Nanobody mutations against a Rhizobium DUF4440 domain-containing protein

Target sequence: MNRQTAETIIALEQCLHQPAIRTAQDRVTHLLAEDFIEFGSSGRIFDRQTTVAALAAETPSVPDERLETLDYVVKELAGEVVLITYRARRTGSWTGSIRETLRSSIWAFRDGRWQMIFHQGTIVPSA

Starting nanobody: DVQLQASGGGSVQAGGSLRLSCVASQNIDNFQLMGWYRQVPGSQRERVALILGDVADYAGSVEGRFTISRDNAKNSIYLQMNNLKPEDSAVYYCRAWGRRSYWGQGTQVTVSS

The predicted pose of the binder on its target:
């Protein structure tokens, strides 16, 4: 797969981690496909509308919590359909607690832009 | 093929201001995301600012001092850099993401104390 395409998918995925983007309803809507589905790590199922609303309603729960994303793998599934997988790690800076999830997204190039068509989070149990 | 031309770098005293420009060879509406990165010798390029539509996101070290903006009519993005510090000295690169990503040429910013 083209390195520049993989870098683009990683950058777009990381945009959706940024608080300023997550609360910008029009921006999130443009990154998600009309037929977007998410299986959240909570076991809830979201579509584009409910994801946008949930992100817009977010408040910072722990202002000192840090998000790190690592172990990115990008795989072309078909022409202009890409799977990205990675680990998301949230660390409480004063508690030292660590919460991890494994993440997967499928992006497709549609209507002149990359759009996320699927996202799933899976909790990594703490010891 | 996409070309990005960054300009506006230069030398200033600490506390000064500079405005960087990046002109694309194509309509910037064709990109989903644009931004600015910077690099000091011996380090990786680091993110400075991103713009998605009209929504901006900044690195913590520049928040409140730098402002990214876009002008679709001129196929350009800008980086207004205020209250510059010596640690802001770097080569600044613009970047755009569409079907694939593209880098502009660097423009040097030097801030003396």
């Amino acid at each position: 797969m083209n390195r520049q395409t993989a870098e683009t998918i990683i950058a777009l995925e990381q945009c959706l981690h940024q608080p300023a983007i997550r609360t910008a309803q029009d921006r999130v809507t443009h990154l998600l496909a009309e037929d977007f589905i998410e299986f959240g790590s909570s076991g809830r199922i979201f579509d584009r509308q409910t994801t946008v609303a949930a992100l817009a309603a977010e408040t910072p729960s722990v202002p000192d919590e840090r998000l790190e994303t690592l172990d990115y793998v990008v795989k072309e599934l078909a022409g202009e359909v890409v799977l990205i997988t990675y680990r998301a790690r949230r660390t409480g800076s004063w508690t030292g607690s660590i919460r991890e999830t494994l993440r997967s997204s499928i992006w497709a190039f549609r209507d002149g832009r990359w759009q996320m068509i699927f996202h799933q989070g899976t909790i990594v149990p703490s010891a | 093929d996409v070309q990005l031309q960054a300009s506006g770098g230069g030398s200033v005293q600490a506390g000064g201001s500079l405005r960087l420009s990046c002109v694309a060879s194509q309509n910037i509406d064709n990109f989903q995301l644009m931004g600015w990165y910077r690099q000091v010798p011996g380090s990786q390029r680091e993110r400075v600012a991103l713009i998605l539509g009209d929504v901006a996101d900044y690195a913590g070290s520049v928040e409140g001092r730098f402002t990214i903006s876009r002008d679709n009519a001129k196929n350009s993005i800008y980086l207004q850099m205020n209250n510059l510090k010596p640690e802001d000295s770097a080569v600044y690169y613009c970047r755009a993401w569409g079907r694939r990503s593209y880098w502009g040429q660097g423009t040097q910013v030097t801030v003396s104390s």

The site is largely helical, running along the target's Gln4 to Cys15 and on to Ile21, Arg27 and Leu31, with strand residues Phe109, Arg113 and Trp114 and loop residues Gln18 and Glu80 also taking part. Every structure and binding outcome here is computed, with nothing measured. Numbering is sequential along each chain and follows no antibody scheme. All mutations are in the binder, and each candidate is built on and compared with the baseline, the best design so far.

1. Introducing Val55→Tyr in CDR2 is predicted to lower binding. Valine rests against the target's Ile21, Ala24 and Arg27, whereas the tyrosine candidate cannot be placed reliably. The large ring may not fit a spot suited to a compact side chain. The baseline stays.

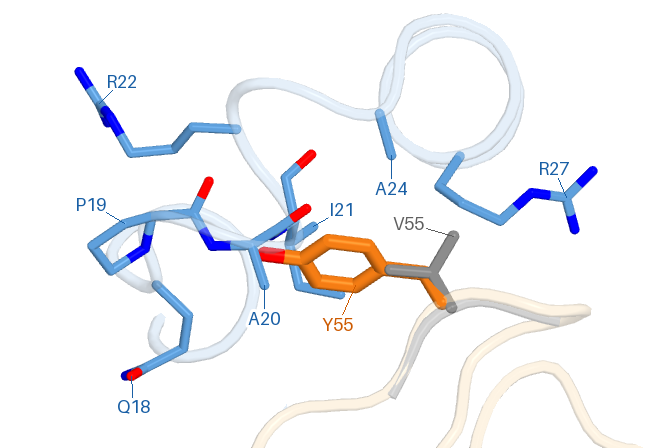
Val55→Tyr laid onto the earlier design's pose near target Ile21, Ala24 and Arg27, with the old side chain gray, the new one orange and target residues blue. These views use one predicted model apiece and draw its polar contacts as dashes; the discussion ignores those that don't recur across predictions.

2. Arg99→Leu in CDR3 leaves the modelled hold on the target looser. Arginine forms a salt bridge with target Glu80, lies against Phe109 and hydrogen-bonds through its backbone to Trp114. Leucine yields no dependable complex, perhaps because it offers neither a polar tip nor a flat face. Arg99 stays.

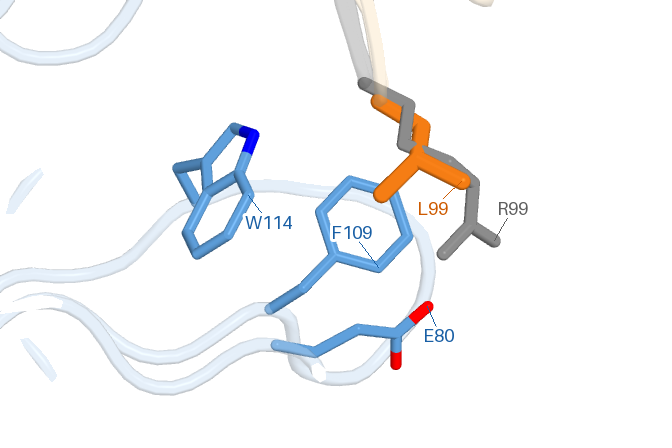
Arg99→Leu with target Glu80, Phe109 and Trp114.

3. Under Leu52→Gln in CDR2, the predicted interface becomes weaker. Leucine nestles among the target's Ile21, Arg27 and Leu31, and with glutamine the binding mode is uncertain. A polar amide is probably a poor match for this mostly nonpolar patch, and Leu52 is kept.

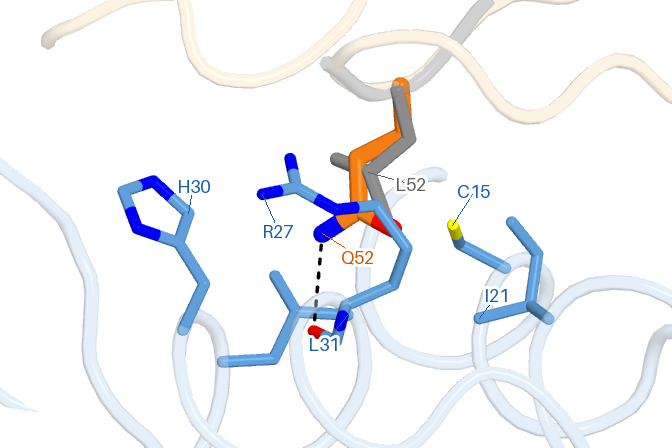
Leu52→Gln with target Ile21, Arg27 and Leu31.

4. With Ser101→Thr in CDR3, computed binding deteriorates. Serine's backbone hydrogen-bonds to target Thr8, while the threonine candidate has no trustworthy placement. The extra methyl may crowd a position lying close to the helix. The mutation is dropped.

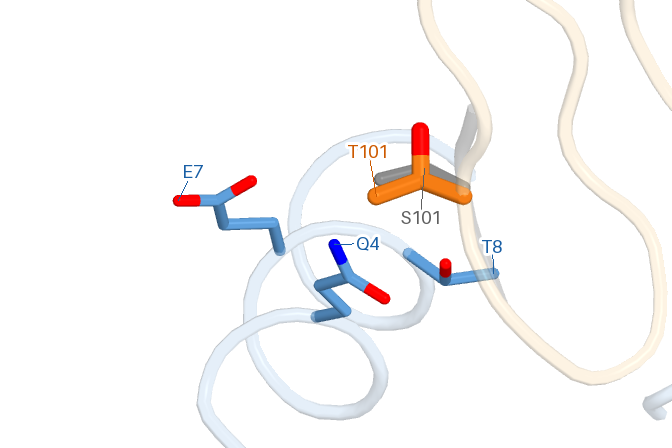
Ser101→Thr with target Gln4, Glu7 and Thr8.

5. Arg99→Lys makes the binder less sticky in the prediction. Lysine keeps the charge that pairs with target Glu80, yet the complex is left poorly defined. Positive charge alone seems insufficient, and arginine's flat guanidinium group may matter beside target Phe109. The starting design remains the baseline.

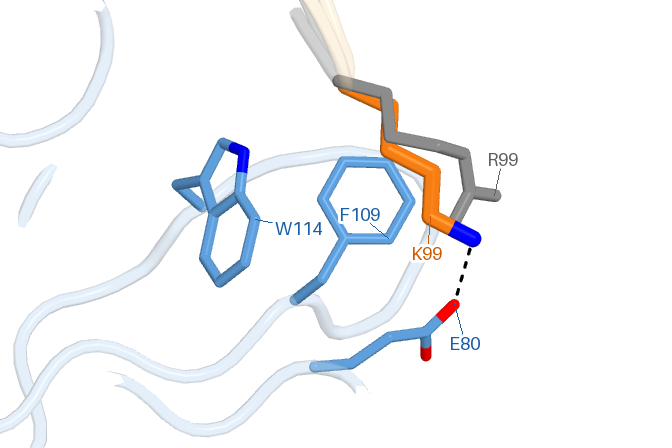
Arg99→Lys with target Glu80, Phe109 and Trp114.

6. Asp57→Ser in CDR2 greatly strengthens predicted binding. Aspartate only touches target Gln18, while serine both touches it and hydrogen-bonds to it. Elsewhere, binder Ser101 gains a hydrogen bond to the backbone of target Gln4. The new bonds may help, as may removing a charge that has no salt-bridge partner and is costly to shield from water. This candidate becomes the baseline.

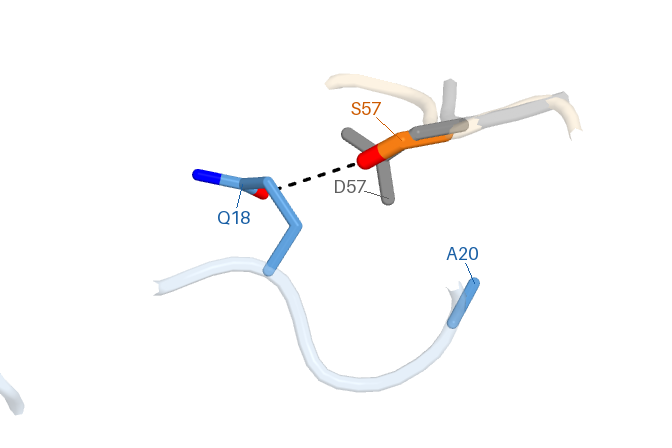
Asp57→Ser with target Gln18 and Ala20.

7. Introducing Ser101→Ala leaves predicted binding roughly intact. Simple contact with target Gln4 replaces the hydrogen bond to its backbone, the backbone bond to Thr8 survives, and binder Arg95 settles against target Glu7. Small size appears to matter more here than the hydroxyl. With no clear gain, Ser101 stays.

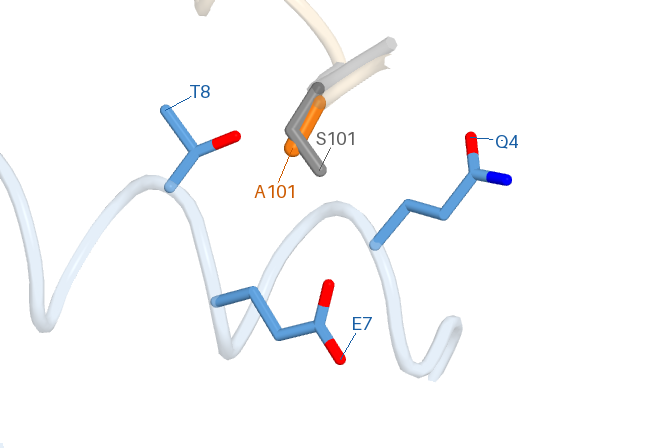
Ser101→Ala with target Gln4, Glu7 and Thr8.

8. Gly98→Pro in CDR3 leaves the computed hold far looser. Glycine makes a backbone hydrogen bond to target Trp114, and the proline candidate finds no convincing position on the target. Proline lacks an amide hydrogen and restricts the backbone, either of which could upset this loop. Gly98 is retained.

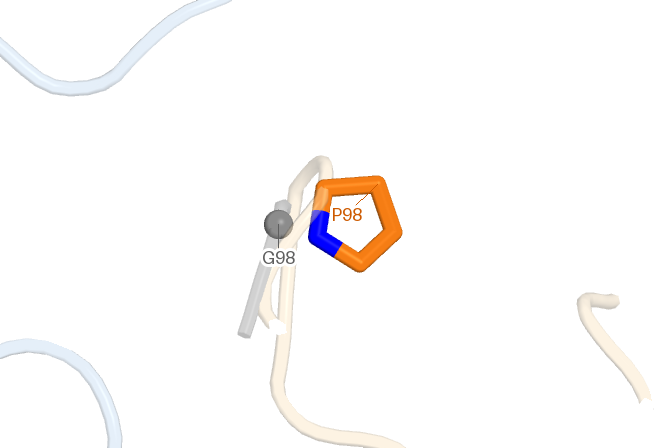
Gly98→Pro, with no target residue close enough to be drawn.

9. Under Arg95→Tyr in CDR3, the modelled interface becomes much weaker. Arginine forms a salt bridge with target Glu7, which neutral tyrosine cannot reproduce, and the candidate's docking is unresolved. The charge pair likely helps anchor the loop, although the ring's shape could also be at fault. Arg95 stays.

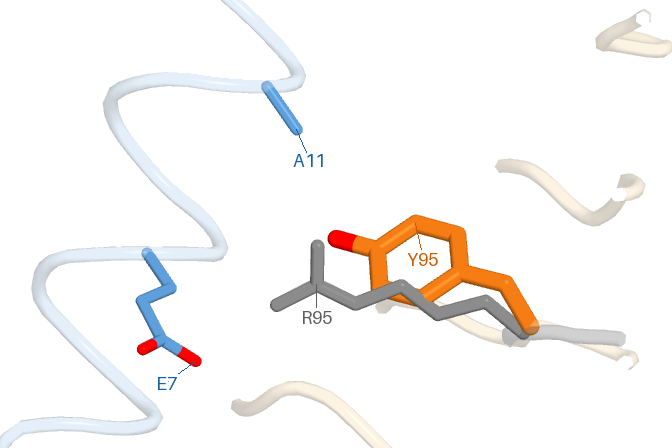
Arg95→Tyr laid onto the earlier design's pose near target Glu7 and Ala11.

10. With Arg99→Ser, predicted binding deteriorates sharply. Serine still touches target Phe109 but loses the Glu80 salt bridge and the backbone bond to Trp114. Binder Gly98 also loses its bond to Trp114, binder Leu33 leaves target Leu12, and binder Ser101 bonds to target Gln4's side chain in place of its backbone. A side chain this small apparently fails to support the loop. The baseline is unchanged.

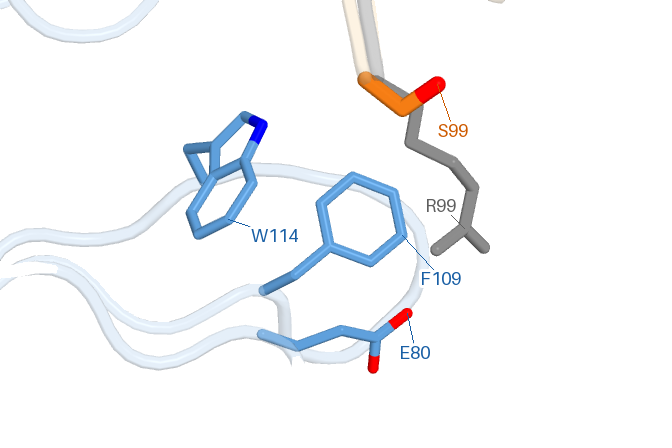
Arg99→Ser with target Glu80, Phe109 and Trp114.

11. Leu52→Ile renders the binder less sticky in the model. Isoleucine keeps the contacts with target Ile21, Arg27 and Leu31 and adds Cys15. However, binder Leu33 parts from target Leu12, and binder Ser101 loses its bond to the target's Gln4 backbone. Branching nearer the backbone may shift how the binder sits, so shape seems to count alongside hydrophobicity. Leu52 stays.

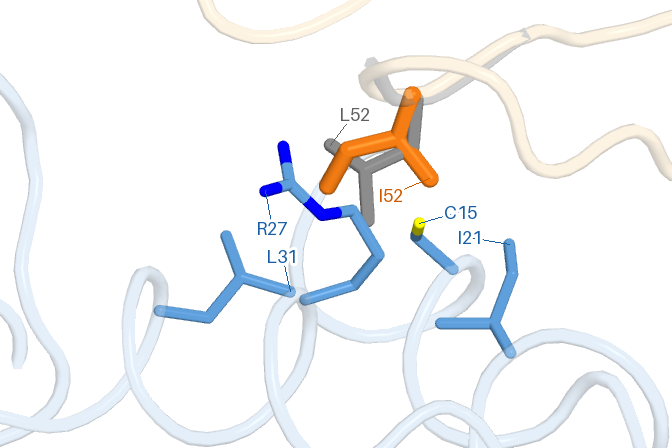
Leu52→Ile with target Cys15, Ile21, Arg27 and Leu31.

12. Ser57→Phe and Arg99→Tyr together strengthen predicted binding. Phe57 gives up the hydrogen bond to target Gln18 but spreads across Cys15, Gln18 and Ile21. Tyr99 trades the salt bridge for contact with target Glu80, Phe109 and Trp114, keeping the backbone bond to Trp114. Broader packing plausibly outweighs two drawbacks: binder Asp54 nears the like-charged target Asp26, and binder Leu33 loses target Leu12. Neither mutation can be credited alone, and both enter the baseline.

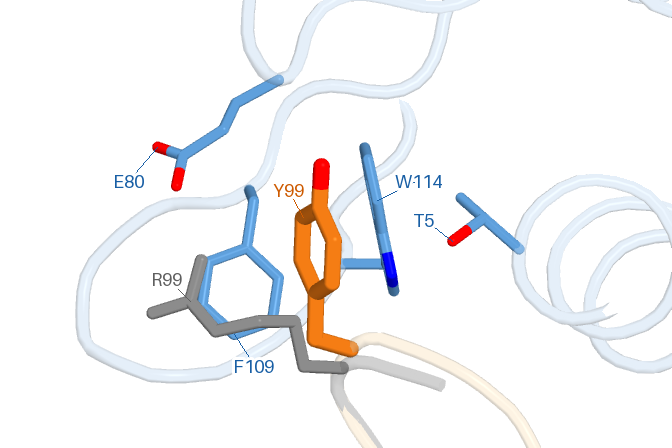
Arg99→Tyr with target Thr5, Glu80, Phe109 and Trp114.

13. Introducing Val55→Leu and Tyr99→Phe is predicted to lower binding greatly. Valine touches target Ala20, Ile21 and Arg27 in the baseline, but leucine reaches only Ile21. Phe99 keeps tyrosine's contacts and adds a backbone bond to target Thr5. The Asp54–Asp26 repulsion disappears, yet binder Leu33 loses target Ala11 and binder Leu52 loses target Leu31. The thinner packing points toward position 55, though the missing tyrosine hydroxyl cannot be ruled out. Both mutations are dropped.

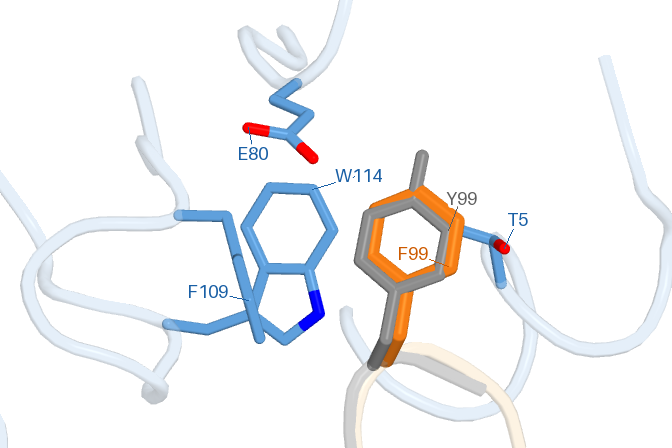
Tyr99→Phe with target Thr5, Glu80, Phe109 and Trp114.

14. Trp97→Phe in CDR3 leaves the predicted hold tighter. Both rings lie against target Thr8 and Ala11, so the local contacts do not explain the gain. Binder Leu33 does regain target Leu12, suggesting that the smaller ring lets its neighbours sit closer to the helix. Phe97 joins the baseline.

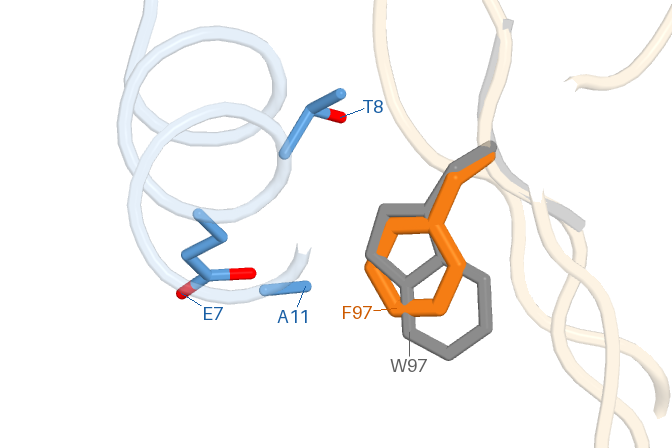
Trp97→Phe with target Glu7, Thr8 and Ala11.

15. Under Phe57→Leu, the computed interface is about as strong as before. Leucine keeps target Gln18 and Ile21 but loses Cys15, and binder Leu33 loses target Leu12. Perhaps in compensation, binder Phe97 touches target Glu7 and binder Ser101 hydrogen-bonds to it. Position 57 evidently does not need a ring, but Phe57 stays.

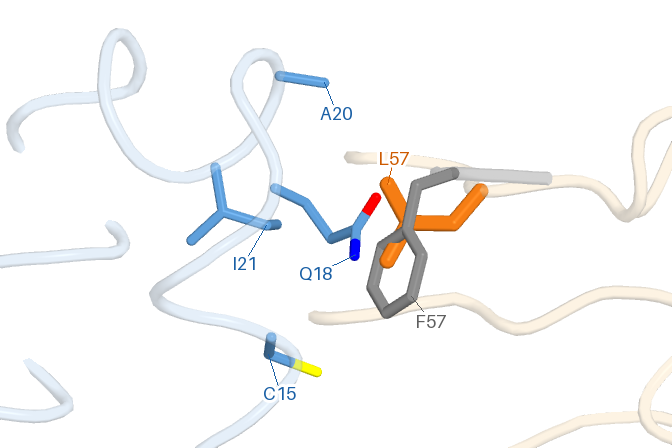
Phe57→Leu with target Cys15, Gln18 and Ile21.

16. With Ser101→His, modelled binding deteriorates badly. In the current baseline, serine hydrogen-bonds to both the backbone and side chain of target Gln4. Histidine merely touches Gln4, though it contacts and bonds to Glu7 and keeps the backbone bond to Thr8. Since alanine was tolerated earlier, bulk is a likelier cause than the missing hydroxyl. Ser101 is kept.

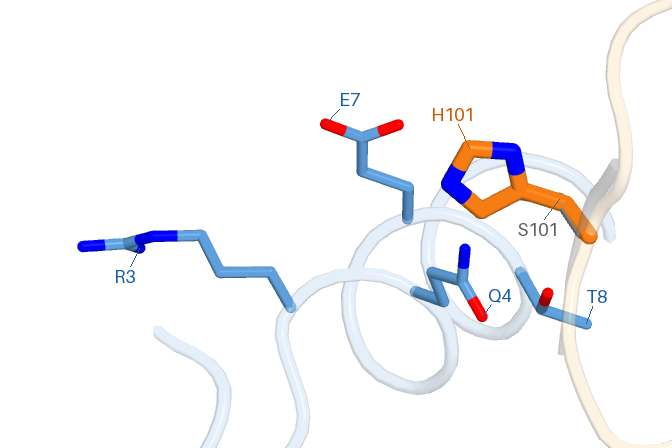
Ser101→His with target Gln4, Glu7 and Thr8.

17. Arg100→Gln in CDR3 makes the binder scarcely more or less sticky in the prediction. Arginine touches only target Gln4, while glutamine also reaches Thr5 and hydrogen-bonds to Asn2. The charge seems dispensable, and the added contacts bring no clear benefit. The baseline stands.

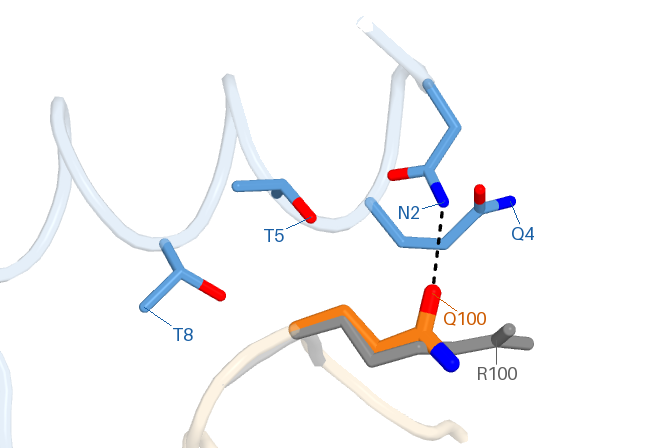
Arg100→Gln with target Asn2, Gln4 and Thr5.

The best design overall is candidate 14, which differs from the start by Asp57→Phe, Trp97→Phe and Arg99→Tyr. It is predicted to bind far better than the starting nanobody, with a confidently modelled interface.

Final nanobody: DVQLQASGGGSVQAGGSLRLSCVASQNIDNFQLMGWYRQVPGSQRERVALILGDVAFYAGSVEGRFTISRDNAKNSIYLQMNNLKPEDSAVYYCRAFGYRSYWGQGTQVTVSS

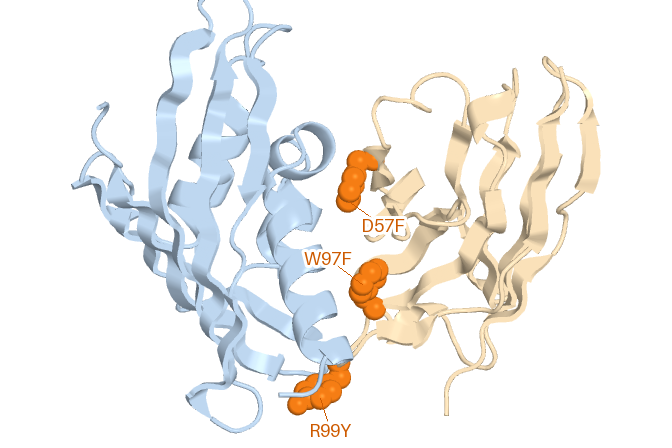
The whole final complex, with the target pale blue, the binder pale orange and side chains that differ from the start shown as orange spheres.

For this target, the predictions favor closely fitted nonpolar side chains in CDR2: Leu52 against target Ile21, Arg27 and Leu31, and compact Val55 beside it. Binder position 57 does best uncharged, with phenylalanine or leucine covering target Gln18 and Ile21. In CDR1, Gln32 bonds to the target's Trp114 backbone and Leu33 lies along target Ala11, Leu12 and Cys15, although neither is tested by mutation.

In CDR3, the predictions favor Arg95 paired with target Glu7, phenylalanine over tryptophan at 97, and Gly98 with its backbone bonded to target Trp114. Position 99 appears to want a large, flat side chain with a polar end beside target Glu80 and Phe109, either arginine or tyrosine, the latter tested only alongside Phe57. Position 101 should be small, serine or alanine, while 100 accepts arginine or glutamine.

The predictions argue against glutamine or isoleucine at 52, larger residues at 55, aspartate at 57, tyrosine at 95, proline at 98, leucine, lysine or serine at 99, and threonine or histidine at 101. An extra local contact is no guarantee of better predicted binding, especially when contacts elsewhere are lost.